# Reshaping an antibody against a Mesorhizobium SRPBCC protein

The target was an SRPBCC domain-containing protein from Mesorhizobium, possibly a single domain of it: MDRKLVEPDVSDRPHDTRVERVMSASCQAIYRSFTTDWEGWFALEGALIADPVLNGQLFFVVEHEGKRHPHYGRFLTLEPDRKVELTWLTGTDGTQGAETVLSVDLEPRAGGCTLTLIHRGFYDQEHADHHGKSWEQILAGLDKRLTN

The starting binder was an antibody Fv: VH: QVQLQQSDAELVKPGASVKISCKASGYTSTSYYMHWVKQKPEQGLEWIGYIRVDRGKTKYNEKFKGKATLTADKSSSTAYMQLNSLTSEDSAVYFCKMSSIDYWGQGTTLTVSS VL: DIVMTQSQKFMSTSLGNRVSVTCKASQNLDRMLAWFQQKPGQSPKTLIYSASTRASGVPDRFTGSGSGTDFTLTINNVQSEDLAEYFCQQFWSVPLTFGGGTKLEIK

In silico complex, binder last:
């Protein structure tokens, strides 16, 4: 029985970014990274809650350039090894308190996985573009971690 | 659905060692952190440390370094905590807790009798 | 280490009343705080994540509020089954320290 799922309304925050990357890692490994295995590649270890069920809670801390950045979210879509969608809420240097939506679609390919990331619901395009550039670097790092 | 089953209560003598187990069932991933928490009667909870079950990576509260040793067997989804050089101060209920999902074991009572 | 202080160790109330349990952190946690309930003889159970988000199955008479250093768990319309000890725990940094607990008695 599904819990009541409340979709975020981002119609007043129409800015988004899209990143596509051919990953050497398997779709399974990437899916786990965006559901249960945030620690070590994105989140600080030992301080994660991730409940990968519909409307389940996700929150953790990221350390970047000596600063700690709390991240809050909930899972919206969970299709094993194929798609994870979740909300993404951070502070002033991130989503400015807006509940944005992160969608990760995974398509298997020989020797890896094609990853498409769409991050939508930003107040302005500048912040959306900044996140897109950040995701490009983050995904490259994730792929390196998962393939070693 | 997810259940954490801890080993039975222990009664031990000072100076001995004990190994408490925590078996996870109903959860298919082994990529989680098992945390250990100490609770003395009428006192608060103390975080001991964690272990990443699939990799064996550990982190300890400095207060418990040398006292506690965390290990895991990923094939059986079981985490272990060994407590060394036991004294009466180690008498407590010890809980395991899964970091990714809020599931607590039932607790293991340790009594160190002098 | 982050010190979590629950200044009220004991609270007593009557059925139907409203009570507030407080938790103060020695440094800013933003909202990286959870509340737990431990009934006599039982393991802890999560009530609130992220300072204010109720865990699944928790009645809406339980609410969490606050951010930064000052946090409150409010229990409205207290029921007999709410006899328990209530703890906060911070998730900002290791070691993941707990508050000392607040025991709620119901008369």
């Amino acid at each position: 029985m599904d819990r009541k799922l409340v979709e975020p309304d981002v119609s007043d925050r129409p800015h988004d970014t899209r990143v596509e990357r051919v990953m050497s890692a398997s779709c399974q490994a990437i899916y786990r990274s965006f559901t249960t295995d945030w620690e070590g590649w994105f989140a600080l270890e030992g301080a994660l809650i991730a409940d990968p069920v519909l409307n389940g809670q996700l929150f953790f801390v990221v350390e970047h350039e000596g600063k700690r950045h709390p991240h809050y979210g909930r899972f919206l879509t969970l299709e094993p090894d194929r798609k994870v969608e979740l909300t993404w809420l951070t502070g002033t240097d991130g989503t400015q308190g807006a509940e944005t939506v992160l969608s990760v679609d995974l398509e298997p390919r020989a020797g890896g996985c094609t990853l498409t990331l769409i991050h939508r619901g930003f107040y302005d395009q500048e912040h959306a573009d900044h996140h897109g550039k950040s995701w490009e670097q983050i995904l490259a790092g994730l792929d390196k971690r998962l393939t070693n | 659905q997810v259940q954490l089953q801890q080993s039975d209560a222990e009664l031990v003598k000072p100076g001995a060692s004990v190994k408490i187990s925590c078996k996870a069932s109903g959860y298919t991933s082994t990529s989680y952190y098992m945390h250990w928490v100490k609770q003395k009667p009428e006192q608060g909870l103390e975080w001991i440390g964690y272990i990443r079950v699939d990799r064996g990576k550990t982190k300890y509260n400095e207060k418990f370094k040398g006292k506690a040793t965390l290990t895991a067997d990923k094939s059986s989804s079981t985490a272990y905590m060994q407590l060394n050089s036991l004294t009466s101060e180690d008498s407590a209920v010890y809980f395991c807790k899964m970091s990714s999902i809020d599931y607590w074991g039932q607790g293991t009572t340790l009594t160190v009798s002098s | 280490d982050i010190v979590m202080t629950q200044s009220q160790k004991f609270m007593s109330t009557s059925l139907g009343n409203r009570v507030s349990v407080t938790c103060k952190a020695s440094q800013n946690l933003d909202r990286m705080l959870a509340w737990f309930q431990q009934k006599p003889g039982q393991s802890p159970k999560t009530l609130i994540y992220s300072a204010s988000t109720r865990a699944s199955g928790v009645p809406d008479r339980f609410t969490g509020s606050g951010s930064g250093t000052d946090f409150t768990l409010t229990i409205n319309n207290v029921q007999s089954e709410d006899l328990a000890e209530y703890f906060c725990q911070q998730f900002w940094s290791v070691p993941l320290t707990f508050g000392g607990g607040t025991k709620l008695e119901i008369k």

Let's look at the site. VH faced the target's acidic D37, E39 and E45, while VL covered a largely hydrophobic patch formed by I49, F59, V61, P70 and Y72. Numbering runs sequentially along each chain, and antibody residues carry a VH or VL label. Every structure and every shift in binding came from computation, with no measurement to confirm it.

## VH Y50F, VH S100A and VL S56R

VH Y50 rested on the target's E45 and G46. VH S100 only brushed T36 and the L48–D51 loop, and VL S56 grazed R3.

Computed binding went up, and this mutant became the working design. VH F50 kept the tyrosine's contacts, VH A100 made a backbone hydrogen bond with target A50, and VL R56 reached V53 and formed a salt bridge with D51, despite the like charge of R3 nearby. Either new bond may have helped.

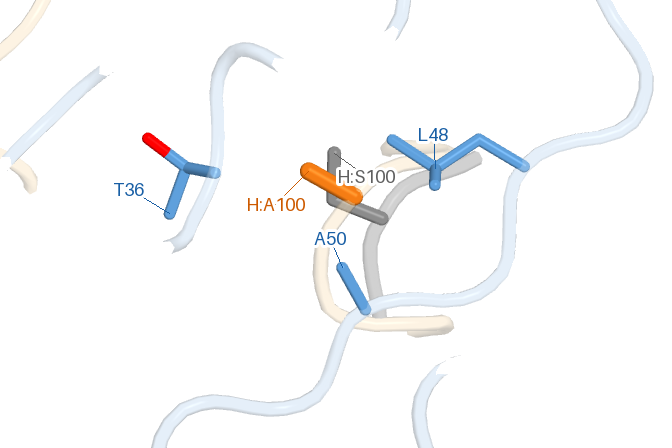
VH S100A near target T36, L48 and A50, with the old side chain gray, the new one orange and the target blue. Here and below, any dashes link polar atoms that lie close in one sampled model; only those that persist from model to model count as bonds in the text.

## VH S99A and VL R31N

VH S99 lay loosely beside target E39 and L48–A50. VL R31, in CDR-L1, leaned on Y72 and hydrogen-bonded to it through the backbone.

The calculation strongly disfavored the pair, which was dropped. No reliable complex emerged, so there were no new contacts to tell us which change mattered.

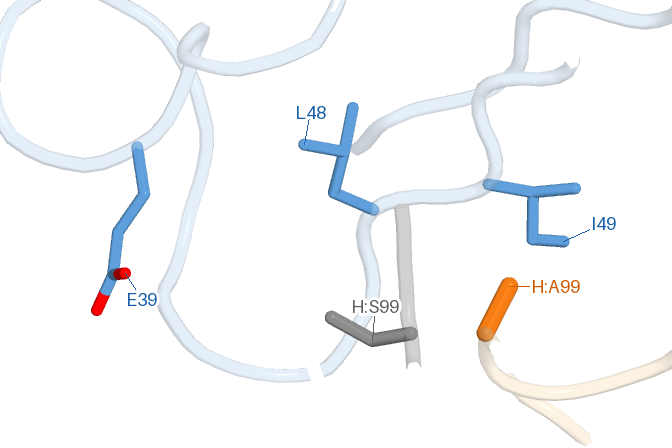
VH S99A beside target E39, L48 and I49.

## VL M32I and VL R56S

VL M32 nestled among target F59, F60, V61, P70 and Y72, while VL R56 paired with D51.

Predicted affinity decreased sharply, and the working design stayed. The model could not place this mutant with confidence. Since the starting antibody had docked with VL S56, I suspect the isoleucine, which is shorter and less flexible than methionine.

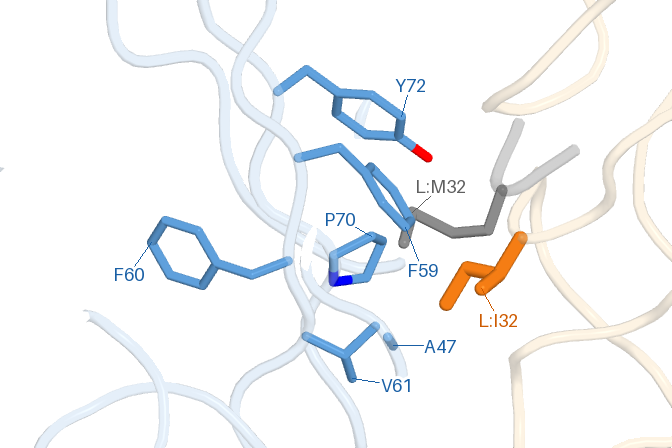
VL M32I among target F59, V61, P70 and Y72.

## VH Y33E, VH A100Q and VL D30N

VH Y33 lay against target E39 and E45, hydrogen-bonding to the latter. VH A100 bonded to the A50 backbone, and VL D30 touched P70 and bonded to Y72.

Computed binding went far down, and the changes were discarded. The pose was uncertain; a glutamate beside two target glutamates may have been repelled, though it was not tested alone.

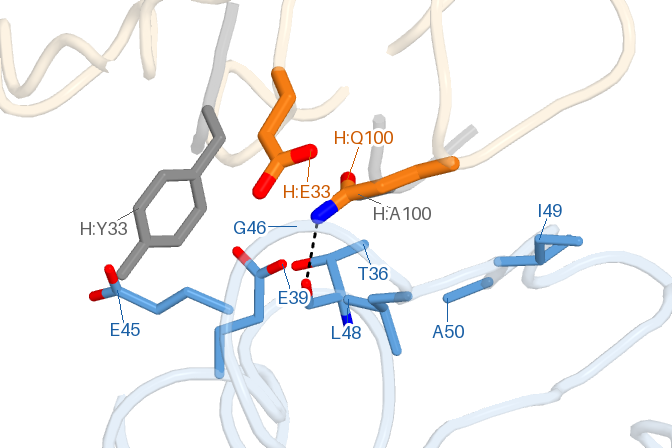
VH A100Q and Y33E near target T36, E39, E45 and A50.

## VH A100H

Here only VH A100 changed, a CDR-H3 residue that held target A50 backbone to backbone.

The calculation favored histidine, and it entered the working design. It preserved that bond and settled against target T36 and L48, so the ring probably filled space that alanine had left open.

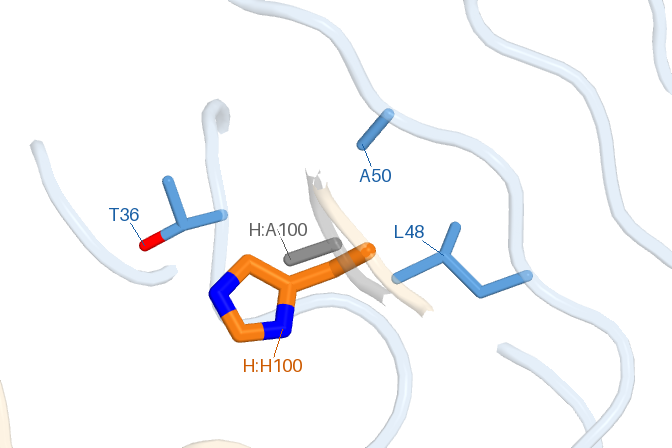
VH A100H beside target T36, L48 and A50.

## VH S99W and VL F91S

VH S99 now hydrogen-bonded to target E39. VL F91, in CDR-L3, sat against A47, I49 and F59.

Predicted affinity decreased steeply, so neither change was kept. No dependable pose was found. Tryptophan may have crowded the loop, or serine may have left the hydrophobic patch uncovered.

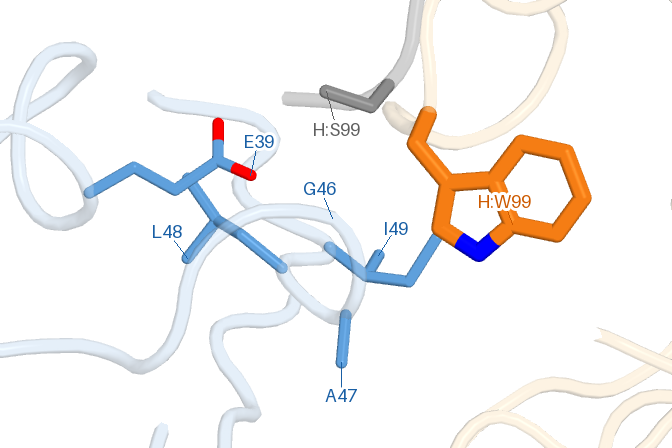
VH S99W overlaid on the earlier design's pose, near target E39 and G46–I49.

## VH S99T and VL Y49N

VH S99 had its bond to target E39, and the framework residue VL Y49 covered I49, Q57 and F59.

Computed binding went down, leaving the working design in place. VH T99 lost the E39 bond. VL N49 kept its neighbors and even hydrogen-bonded to Q57, but VL F91 came away from F59. Perhaps a small amide could not replace an aromatic ring on this patch.

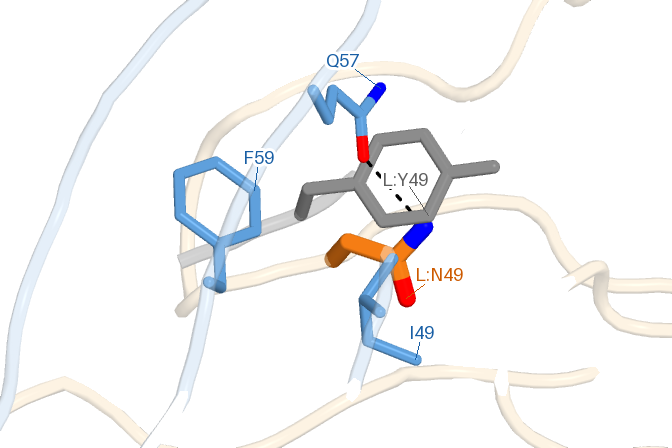
VL Y49N beside target I49, Q57 and F59.

## VH Y33S, VH S99L and VL D30P

VH Y33 spanned target E39 and E45, VH S99 bonded to E39, and VL D30 met P70 and Y72.

This combination was disfavored by the calculation and set aside. VH S33 bonded to target E39, VH L99 touched A47, and VH R52 gained a salt bridge with E45. VL P30 still reached P70 and Y72, but VL R31 lost its bond to Y72, and VL M32 left F59 and P70. Loosening CDR-L1 plausibly outweighed the polar gains.

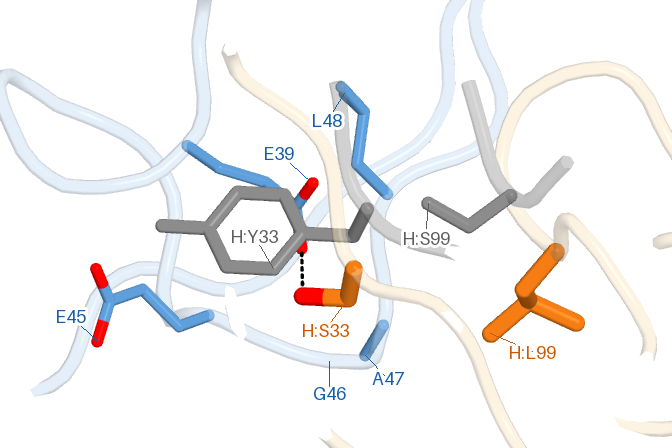
VH S99L and Y33S near target E39, E45 and A47.

## VH F50R and VL S93A

VH F50 rested on target E45 and G46, whereas VL S93 scarcely reached R68.

Predicted affinity decreased greatly, and the mutant was rejected. It gave no trustworthy complex. Arginine might seem a natural partner for E45, but a flat ring may have suited the surface at G46 better.

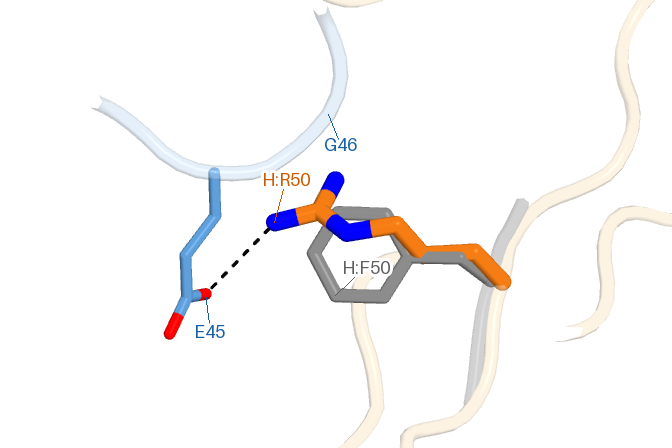
VH F50R beside target E45 and G46.

## VH S99T

Next, threonine alone replaced VH S99, the hydrogen-bond partner of target E39.

Computed binding was essentially unchanged, and serine stayed. Threonine gave up the bond and only skimmed target G46, L48 and I49. That pointed to VL Y49N as the likely cost in the earlier pairing.

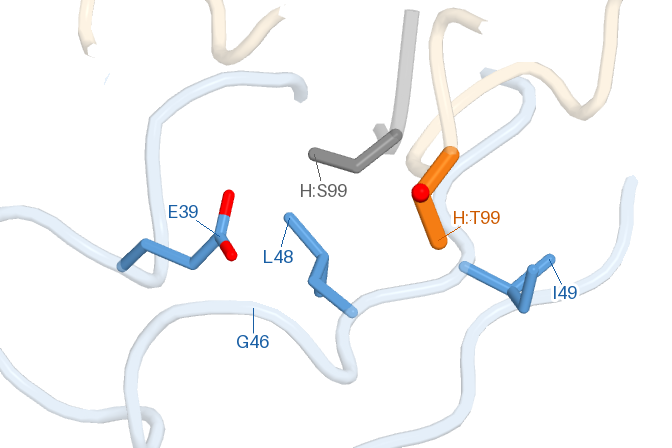
VH S99T near target E39, G46, L48 and I49.

## VH S29Y

VH S29, in CDR-H1, had no lasting contact with the target.

The calculation showed no real preference, so the change was not adopted. Tyrosine lay against target R32, VH S31 bonded to R32, and VH R52 formed a salt bridge with D37. The contacts did not explain why nothing was gained.

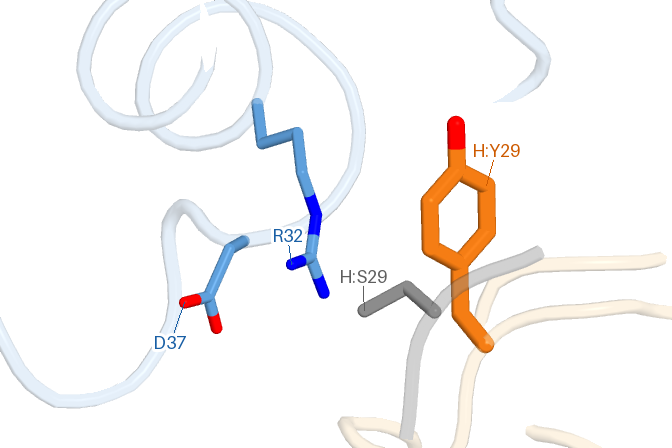
VH S29Y near target R32 and D37.

## VH H35P and VH S99T

VH H35 touched target G46, and VH S99 bonded to E39.

Predicted affinity increased, giving us a new working design. Proline made no steady contact, but VH T99 now both bonded to target E39 and reached G46. Because threonine alone had been neutral, removing the histidine may have let it settle in.

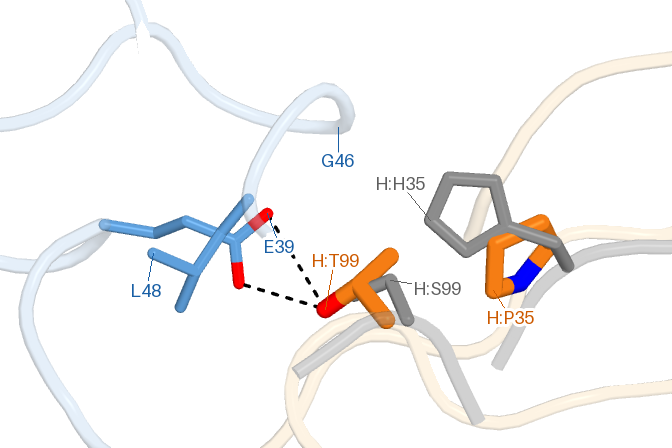
VH S99T and H35P near target E39, G46 and L48.

## VL M32I and VL R56S

This pair returned in the updated design, where VL M32 still sat in the target's aromatic patch and VL R56 met D51 and V53.

Computed binding again went far down, and the pair was dropped. With no credible pose, the intervening VH changes had evidently not made up for it.

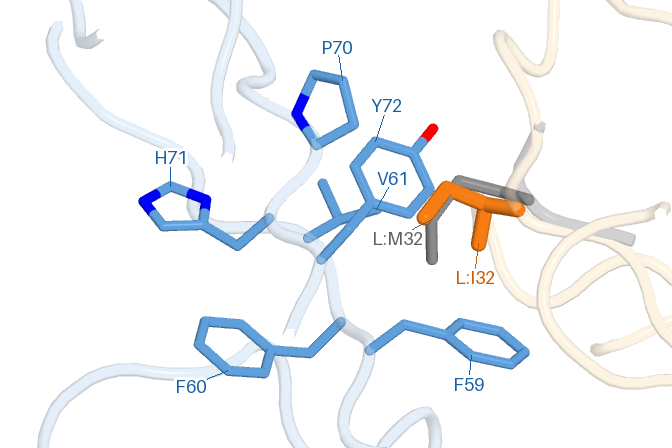
VL M32I among target F59, V61, P70 and Y72.

## VH S29Y and VH H100A

VH S29 grazed target D37. VH H100 touched T36 and L48 and bonded to the A50 backbone.

The calculation favored this mutant, which became the working design. VH Y29 lay against target R32, VH S31 bonded to R32, and VH R52 paired with D37. VH A100 kept only T36. Notice that tyrosine alone had been neutral and histidine had earlier beaten alanine, so the benefit probably depended on the surrounding changes.

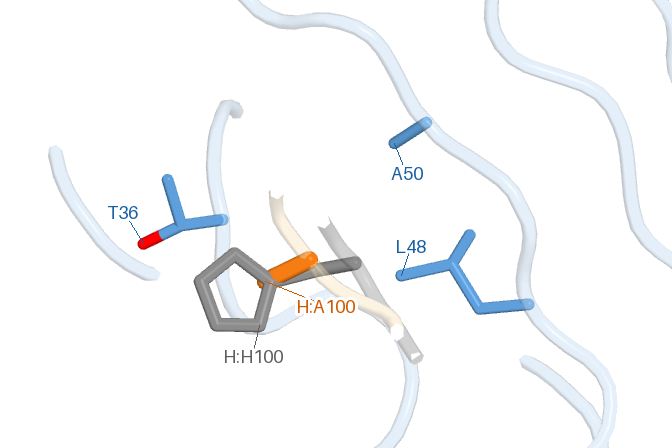
VH H100A beside target T36, L48 and A50.

## VL M32V and VL F91E

VL M32 and VL F91 shared target F59, with the methionine also reaching Y72 and the phenylalanine I49.

Predicted affinity decreased heavily, and both original residues stayed. No convincing complex formed. Shortening one hydrophobic side chain and charging the other would both be expected to suit this patch poorly.

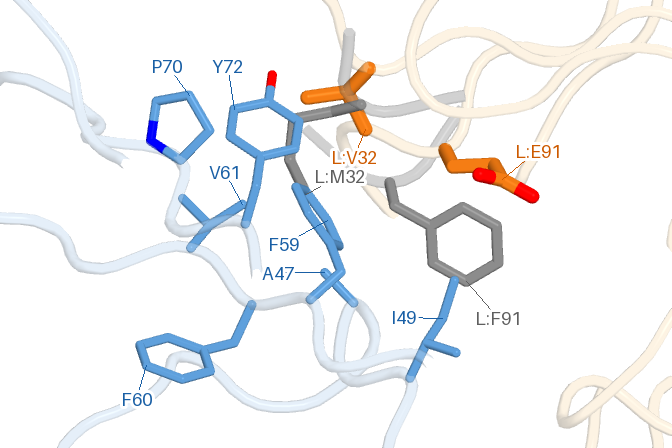
VL M32V and F91E near target I49, F59, P70 and Y72.

## VH D102V, VL R31V and VL S50W

VH D102 touched target I49 and bonded to the A50 backbone. VL R31 held Y72, and VL S50 fitted against F59 and Y72.

The trio was strongly disfavored by the calculation and discarded. Its placement was unresolved; tryptophan may have been too bulky, but no change was isolated.

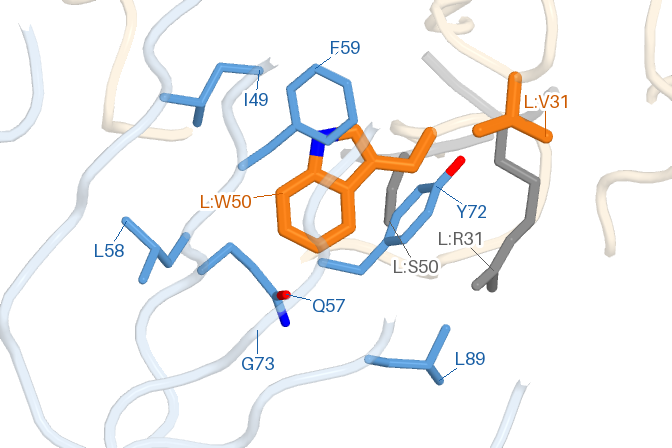
VL S50W and R31V near target Q57, F59 and Y72.

## What the target asked of a binder

The best design carried VH S29Y, H35P, Y50F, S99T and S100A, plus VL S56R. Its modelled interface was confident, and its computed binding was far above the start's.

Its sequence was: VH: QVQLQQSDAELVKPGASVKISCKASGYTYTSYYMPWVKQKPEQGLEWIGFIRVDRGKTKYNEKFKGKATLTADKSSSTAYMQLNSLTSEDSAVYFCKMTAIDYWGQGTTLTVSS VL: DIVMTQSQKFMSTSLGNRVSVTCKASQNLDRMLAWFQQKPGQSPKTLIYSASTRARGVPDRFTGSGSGTDFTLTINNVQSEDLAEYFCQQFWSVPLTFGGGTKLEIK

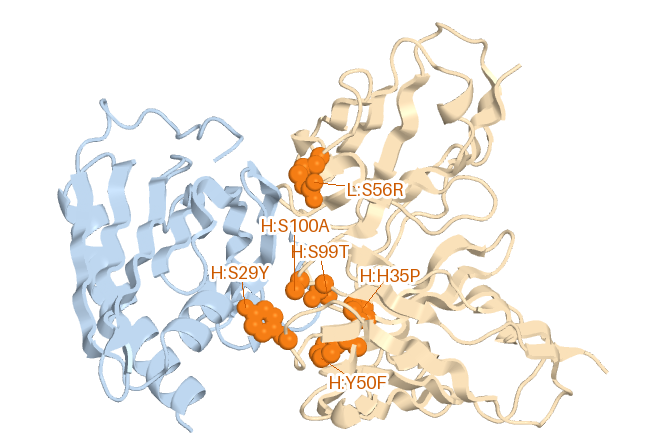
The final complex, with the target pale blue, the binder pale orange and changed side chains as orange spheres.

On the target's hydrophobic patch, the predictions favored flexible VL M32, aromatic VL Y49 and F91, and small VL S50, with VL D30 and R31 holding Y72. Along the acidic stretch, they favored rings at VH 33 and 50, basic VH R52 and K57, and VH T99 together with P35. Around these, they favored CDR-H3 backbone bonds to target A50, VL R56 beside D51, and VH Y29 on R32 when accompanied by VH A100.

The predictions argued against branched residues at VL 32, polar replacements for the VL rings, an acid at VH 33, arginine at VH 50 and bulk at VH 99 or VL 50. Each of these came with other changes, so the warnings remained inferences.